Reshaping an antibody interface with acylphosphatase

The starting design was an antibody Fv, a pair of heavy and light variable domains, set against the strands and an adjoining helix of an acylphosphatase from Actinomycetota.

Target sequence: MAVRRRVLVSGRVQGVFFREACRRRAEGEGVAGAIRNLPDGRVEASFEGDPDAVRRLVVWCRSGPPSATVEELEEIEEDPIGETGFRVL

Starting design: VH: EVQLVESGGGLVQPGGSLRLSCAASGFSLSSYSIHWVRQAPGKGLEWVASISLFLIFKSYADSVKGRFTISADTSKNTAYLQMNSLRAEDTAVYYCARKATEYLTKDGYKYQYYWGQGTLVTVSS VL: DIQMTQSPSSLSASVGDRVTITCRASQSISYFVAWYQQKPGKAPKLLIYSNTNLESGVPSRFSGSRSGTDFTLTISSLQPEDFATYYCQQHRFGIWTFGQGTKVEIK

Residues are numbered sequentially along each chain, without an antibody numbering scheme. Binder residues are called heavy or light, and all others belong to the target. Every structure and effect described here was computed by modelling, and none was measured.

Heavy Phe54 and Leu55, in CDR-H2, lay against the helix at Val54, Arg55 and Val58. CDR-H3 crossed the strands, where heavy Lys99 formed a salt bridge with Glu74 and heavy Tyr109 rested on Leu8 and Ile76. Light His91, Arg92 and Phe93, in CDR-L3, made hydrogen bonds along the stretch from Glu71 to Glu74. Each variant was compared with the template, the best design up to that point, beginning with this one.

Heavy T101I with light F93W was predicted to be very harmful. In the template, heavy Thr101 touched Ile76, while light Phe93 lay against Arg62, Val70, Glu71 and Glu72 and made a backbone hydrogen bond to Glu72. The variant could not be placed on the target with confidence, so its contacts offered no explanation. The larger tryptophan may have fitted poorly, but the two replacements could not be judged separately. Both were discarded.

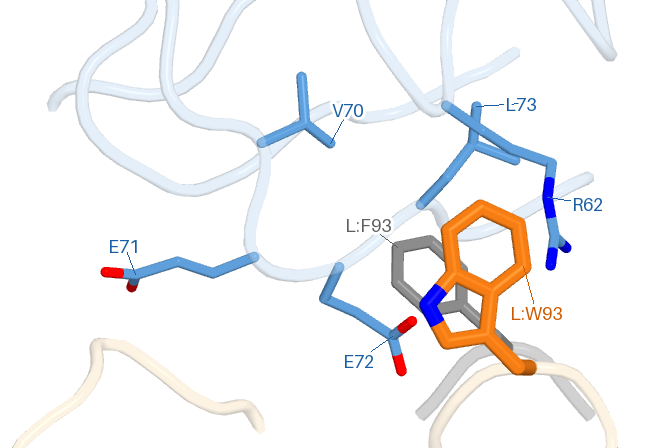
Light F93W, laid onto the template's pose near Arg62, Val70, Glu71 and Glu72, with the old side chain gray, the new one orange and target residues blue. Dashes in these pictures mark polar contacts in a single prediction; the text goes by what most predictions agree on, which may be fewer bonds.

With heavy Y103R and light F32T, predicted binding was much stronger. Heavy Tyr103 had hydrogen-bonded to Arg36; the arginine instead lay along Arg6 and formed a salt bridge with Glu44, despite the positive charges of Arg6 and Arg36 nearby. Further along CDR-H3, heavy Lys106 gained a backbone hydrogen bond to Arg36 and heavy Asp107 a salt bridge with it. In CDR-L1, the smaller light Thr32 gave up the phenylalanine's contacts with Ser10 and Arg42. Better seating of CDR-H3 may explain the gain, although either replacement could have contributed. This variant became the template.

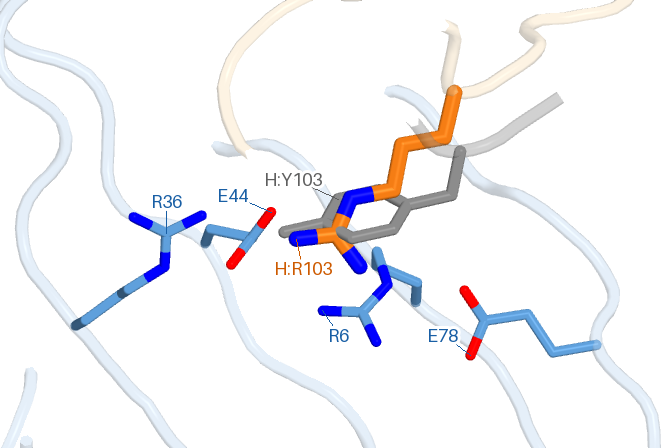
Heavy Y103R among Arg6, Arg36, Glu44 and Glu78.

The modelled interface deteriorated with heavy L55F and light Y31I. Heavy Phe55 kept the leucine's contact with Val58 and also reached Val59 and Glu75. Light Ile31, however, had no stable contact where the tyrosine had covered Glu71 and Glu72, and light Ser30 lost a hydrogen bond to the Gly11 backbone. The losses in CDR-L1 may have outweighed the extra packing on the helix, and the template was kept.

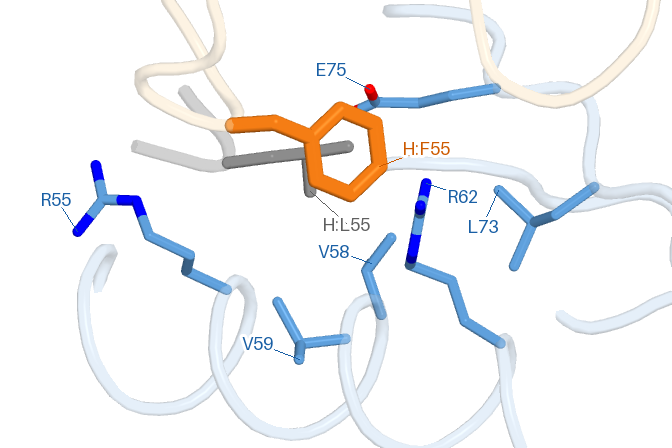
Heavy L55F beside Val58, Val59 and Glu75.

Heavy R103I and heavy Y109R together made predicted binding much weaker. Heavy Ile103 lost the salt bridge with Glu44 and found nothing in its place. Heavy Tyr109 had packed against Arg6, Leu8 and Ile76 and hydrogen-bonded to Glu44, whereas the arginine merely brought a positive charge close to Arg6. The binder shifted, and the salt bridge between heavy Lys99 and Glu74 broke. Removing both partners of Glu44 along with the aromatic packing probably unseated the loop. Neither replacement was retained.

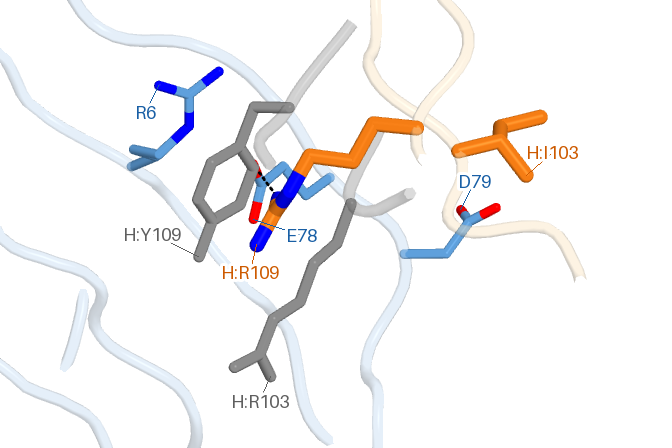
Heavy R103I and Y109R near Arg6, Glu78 and Asp79, with template and variant overlaid.

The pairing of heavy K106W with heavy Y109I was predicted to be harmful. Heavy Trp106 lacked the lysine's backbone hydrogen bond to Arg36, and the neighbouring salt bridge from heavy Asp107 disappeared. Heavy Ile109 still touched Leu8 but no longer reached Arg6, Ile76 or Glu44. Both substitutes tried at heavy position 109 thus suggested that tyrosine suited it, with a ring for the nonpolar patch and a hydroxyl for the acid, though neither was tested alone. The template stood.

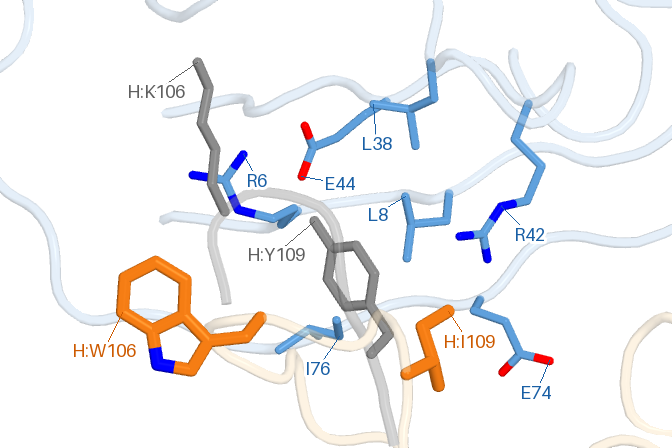
Heavy K106W and Y109I with Arg6, Leu8, Glu44 and Ile76.

Predicted binding was essentially unchanged by heavy S31D and heavy K106S. In CDR-H1, heavy Asp31 exchanged the serine's hydrogen bond to Glu77 for a salt bridge with Arg5, perhaps an even trade. Heavy Ser106 preserved the backbone hydrogen bond to Arg36, showing that this modelled bond did not need a lysine side chain. Lacking any advantage, the pair was not carried forward.

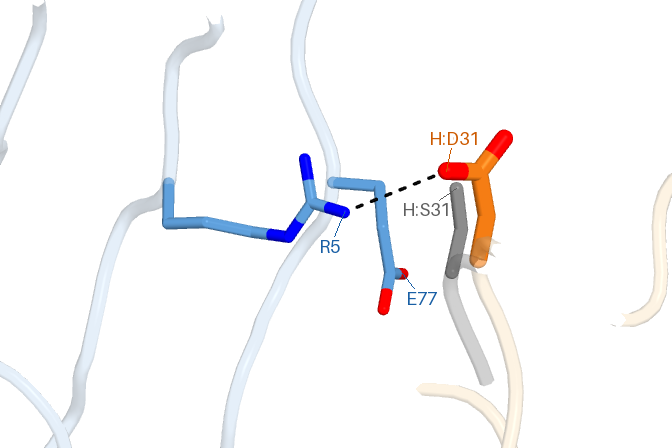
Heavy S31D beside Arg5 and Glu77.

When heavy L55K was combined with heavy R103Y, the modelled interface deteriorated sharply. Heavy Leu55 had rested on Val58 and heavy Arg103 had paired with Glu44, but the variant had no reliable placement from which to read new contacts. A lysine would plausibly be unwelcome against a valine flanked by Arg55 and Arg62, although this variant could not distinguish that cost from the loss of the arginine. It was set aside.

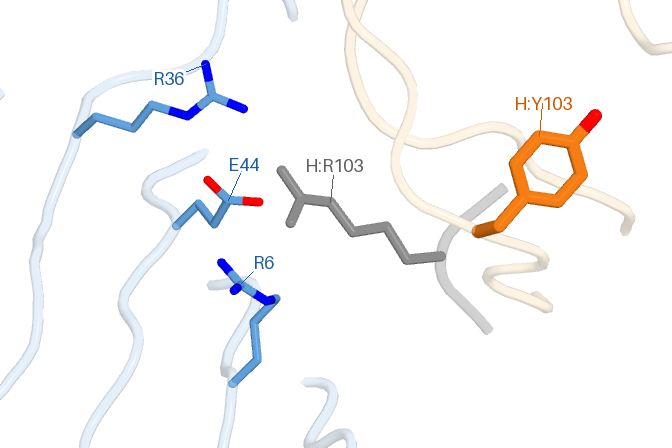
Heavy R103Y with Arg6, Arg36 and Glu44.

Heavy Y32K with heavy S52N was predicted to be helpful. Heavy Tyr32 had only leaned on Glu77, whereas the lysine formed a salt bridge with it. Heavy Ser52 had made no lasting contact, and the longer asparagine hydrogen-bonded to Glu75. Heavy Phe57 also came to rest on Arg62, while heavy Phe54 left Glu75. Supplying polar partners to two glutamates probably accounted for the improvement, and both replacements entered the template.

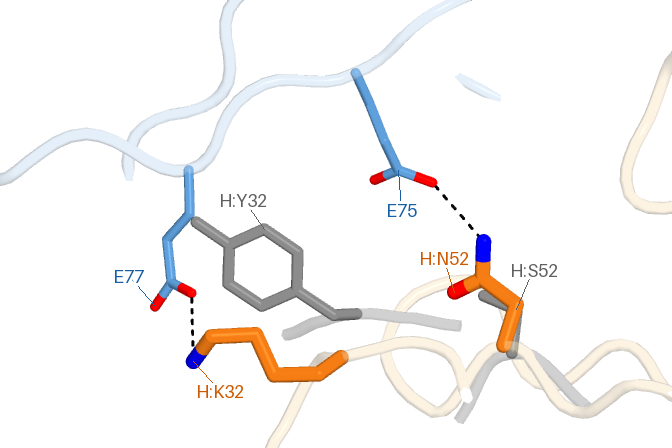
Heavy Y32K and S52N beside Glu75 and Glu77.

Heavy N52K and light S30Y had little net effect on predicted binding. Despite its complementary charge, heavy Lys52 did not take over the asparagine's hydrogen bond to Glu75. Light Tyr30 packed against Gly11 and Glu71, replacing a backbone hydrogen bond to Glu71, and heavy Leu55 gained contact with Glu75. The added packing may have offset the lost bonds. The template remained as it was.

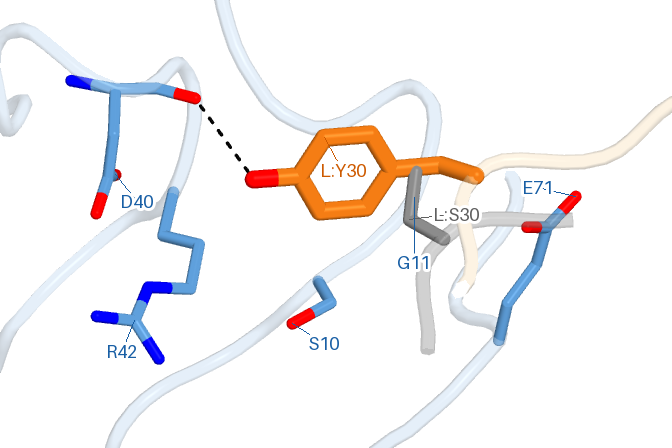
Light S30Y near Ser10, Gly11 and Glu71.

The combination of heavy F57I and heavy T101L was predicted to be harmless. Heavy Ile57 only grazed Arg62, on which the phenylalanine had rested. Heavy Leu101 could not make the hydrogen bond that the threonine formed with Glu74 in this template, but it touched Leu8 as well as Ile76. The site therefore seemed to accept a nonpolar side chain, although with no net gain the pair was not adopted.

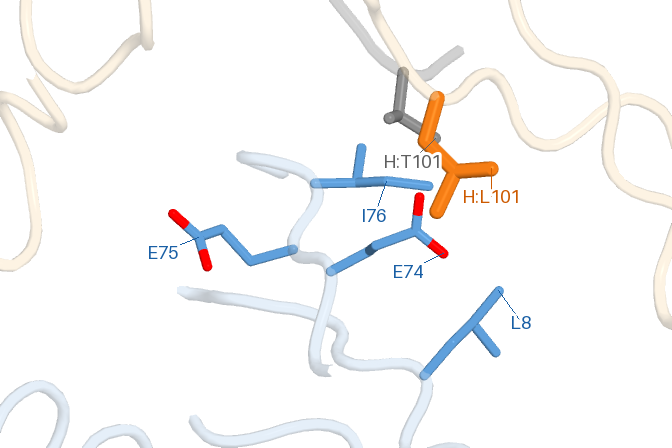
Heavy T101L among Leu8, Glu74, Glu75 and Ile76.

With heavy Y111T and light S30N, the modelled interface neither improved nor deteriorated appreciably. Heavy Thr111 lost the tyrosine's packing and hydrogen bond at Glu74. Light Asn30 brushed Ser10, Gly11 and Glu71 without the serine's backbone bond. These losses apparently mattered little, possibly because Glu74 had other partners, including heavy Lys99. The template was again kept.

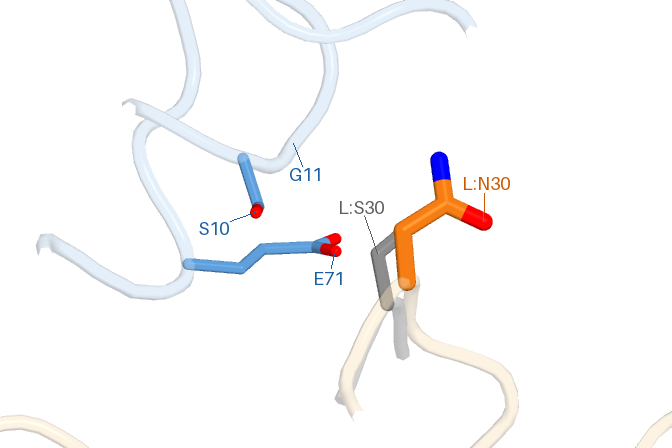
Light S30N near Ser10, Gly11 and Glu71.

Predicted binding was weaker with heavy N52R and light I29S. Heavy Arg52 abandoned Glu75 for a hydrogen bond to the Leu73 backbone, which put its charge near Arg62. Light Ser29 scarcely reached Glu71, against which the isoleucine had packed, and light Arg92 lost its own contacts with that glutamate. Since lysine at heavy position 52 had given up the Glu75 bond without a net penalty, repulsion from Arg62 or the looser hold on Glu71 seemed the likelier cause. The variant was dropped.

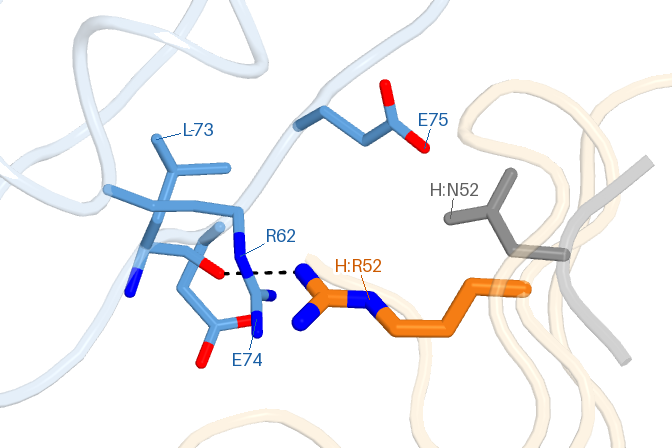
Heavy N52R among Arg62, Leu73, Glu74 and Glu75.

Light H91P and light F93Y were predicted to be severely harmful as a pair. Light His91 had hydrogen-bonded to Glu72 and Glu74, which proline, having no donor, could not do. Light Tyr93 made a hydrogen bond to the Val70 backbone but lost the phenylalanine's contacts with Arg62 and Glu72. Between them, light Arg92 lost its bond to the Glu71 backbone. Proline also restricts the main chain, so the whole CDR-L3 network may have been distorted. Both replacements were rejected.

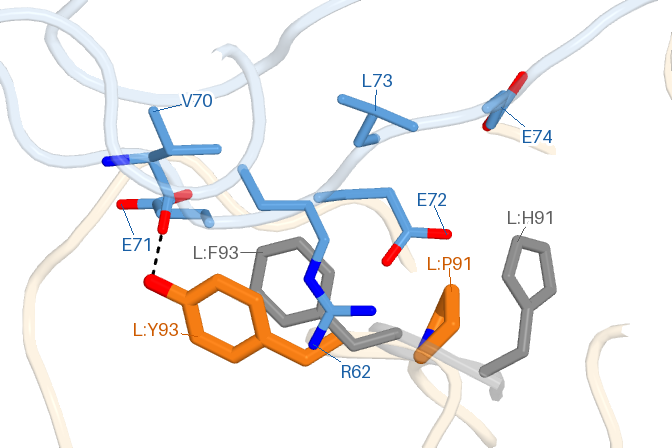
Light H91P and F93Y with Arg62, Val70, Glu71, Glu72 and Glu74.

Heavy F57I with heavy R103Y left predicted binding about the same. Heavy Ile57 maintained contact with Arg62. Heavy Tyr103 still lay on Arg6, giving up the salt bridge with Glu44 but also the repulsion from nearby arginines, and heavy Lys106 lost its bond to Arg36. Arginine at heavy position 103 thus appeared dispensable here. This cast suspicion on heavy L55K in the earlier pairing with R103Y, and suggested that light F32T had contributed to the large gain it shared with Y103R. The template did not change.

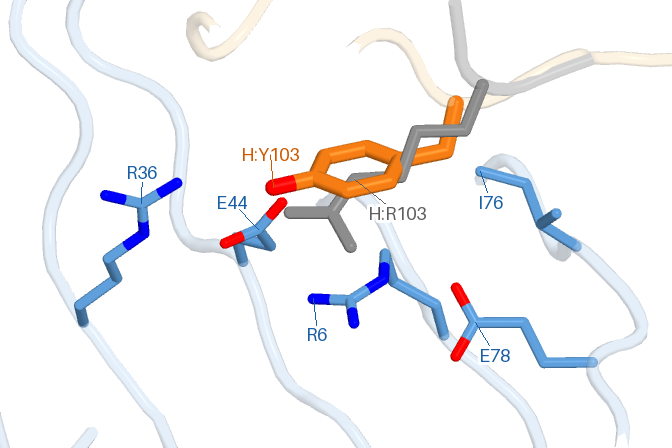
Heavy R103Y among Arg6, Arg36 and Glu44.

The modelled interface improved with heavy I56R and heavy T101I. Heavy Arg56 packed against Arg55 as the isoleucine had, despite their like charges. Heavy Ile101 traded the threonine's hydrogen bond for packing on Glu74 and stayed against Ile76. Heavy Ser31 gained a backbone bond to Arg5, heavy Leu55 touched Glu75, and light His91 packed on Glu74. A snugger overall fit may have been responsible, but the contacts did not reveal which replacement mattered more. The result also suggested that light F93W had been the problem in the first pairing with T101I, though the template had since changed. Both replacements were kept.

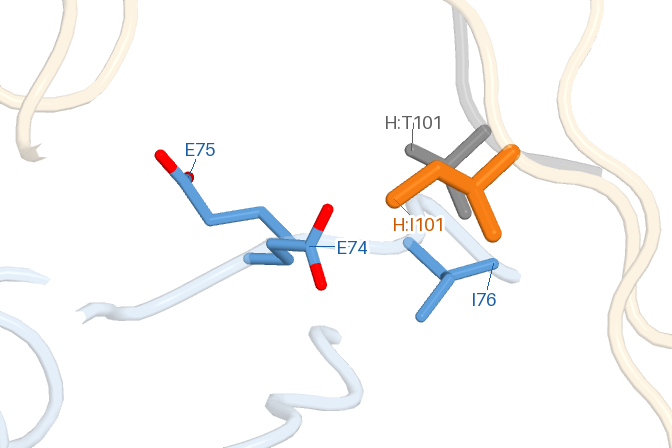
Heavy T101I beside Glu74, Glu75 and Ile76.

This variant was the best overall, with a confidently modelled interface and much stronger predicted binding than the starting design. It carried heavy Y32K, S52N, I56R, T101I and Y103R, together with light F32T.

Final design: VH: EVQLVESGGGLVQPGGSLRLSCAASGFSLSSKSIHWVRQAPGKGLEWVASINLFLRFKSYADSVKGRFTISADTSKNTAYLQMNSLRAEDTAVYYCARKAIERLTKDGYKYQYYWGQGTLVTVSS VL: DIQMTQSPSSLSASVGDRVTITCRASQSISYTVAWYQQKPGKAPKLLIYSNTNLESGVPSRFSGSRSGTDFTLTISSLQPEDFATYYCQQHRFGIWTFGQGTKVEIK

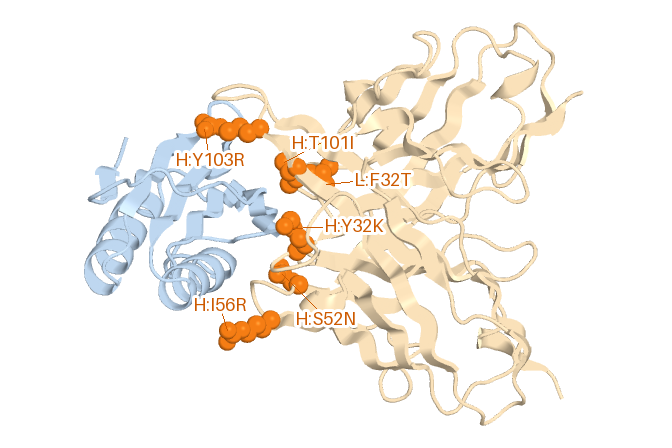
The whole final complex, with the target pale blue, the binder pale orange and side chains that differ from the start shown as orange spheres.

Taken together, the predictions favoured polar partners for the target's run of glutamates: lysine at heavy 32 for Glu77, asparagine at heavy 52 for Glu75, lysine at heavy 99 (never varied) for Glu74, and light His91, Arg92 and Phe93 along Glu71 and Glu72. They favoured tyrosine at heavy 109 and isoleucine at heavy 101 over the Leu8 and Ile76 patch, and nonpolar heavy Phe54 and Leu55 against the helix. Arginine or tyrosine served at heavy 103 beside Arg6, and the best design also had arginine at heavy 56 and a small residue at light 32. Heavy 57 and 111 and light 30 appeared tolerant.

Because replacements came in pairs, the warnings were provisional. The predictions argued against losing the heavy Tyr109 ring, placing a positive charge at heavy 55, introducing proline at light 91, enlarging light Phe93, or stripping away the CDR-L1 packing on Glu71.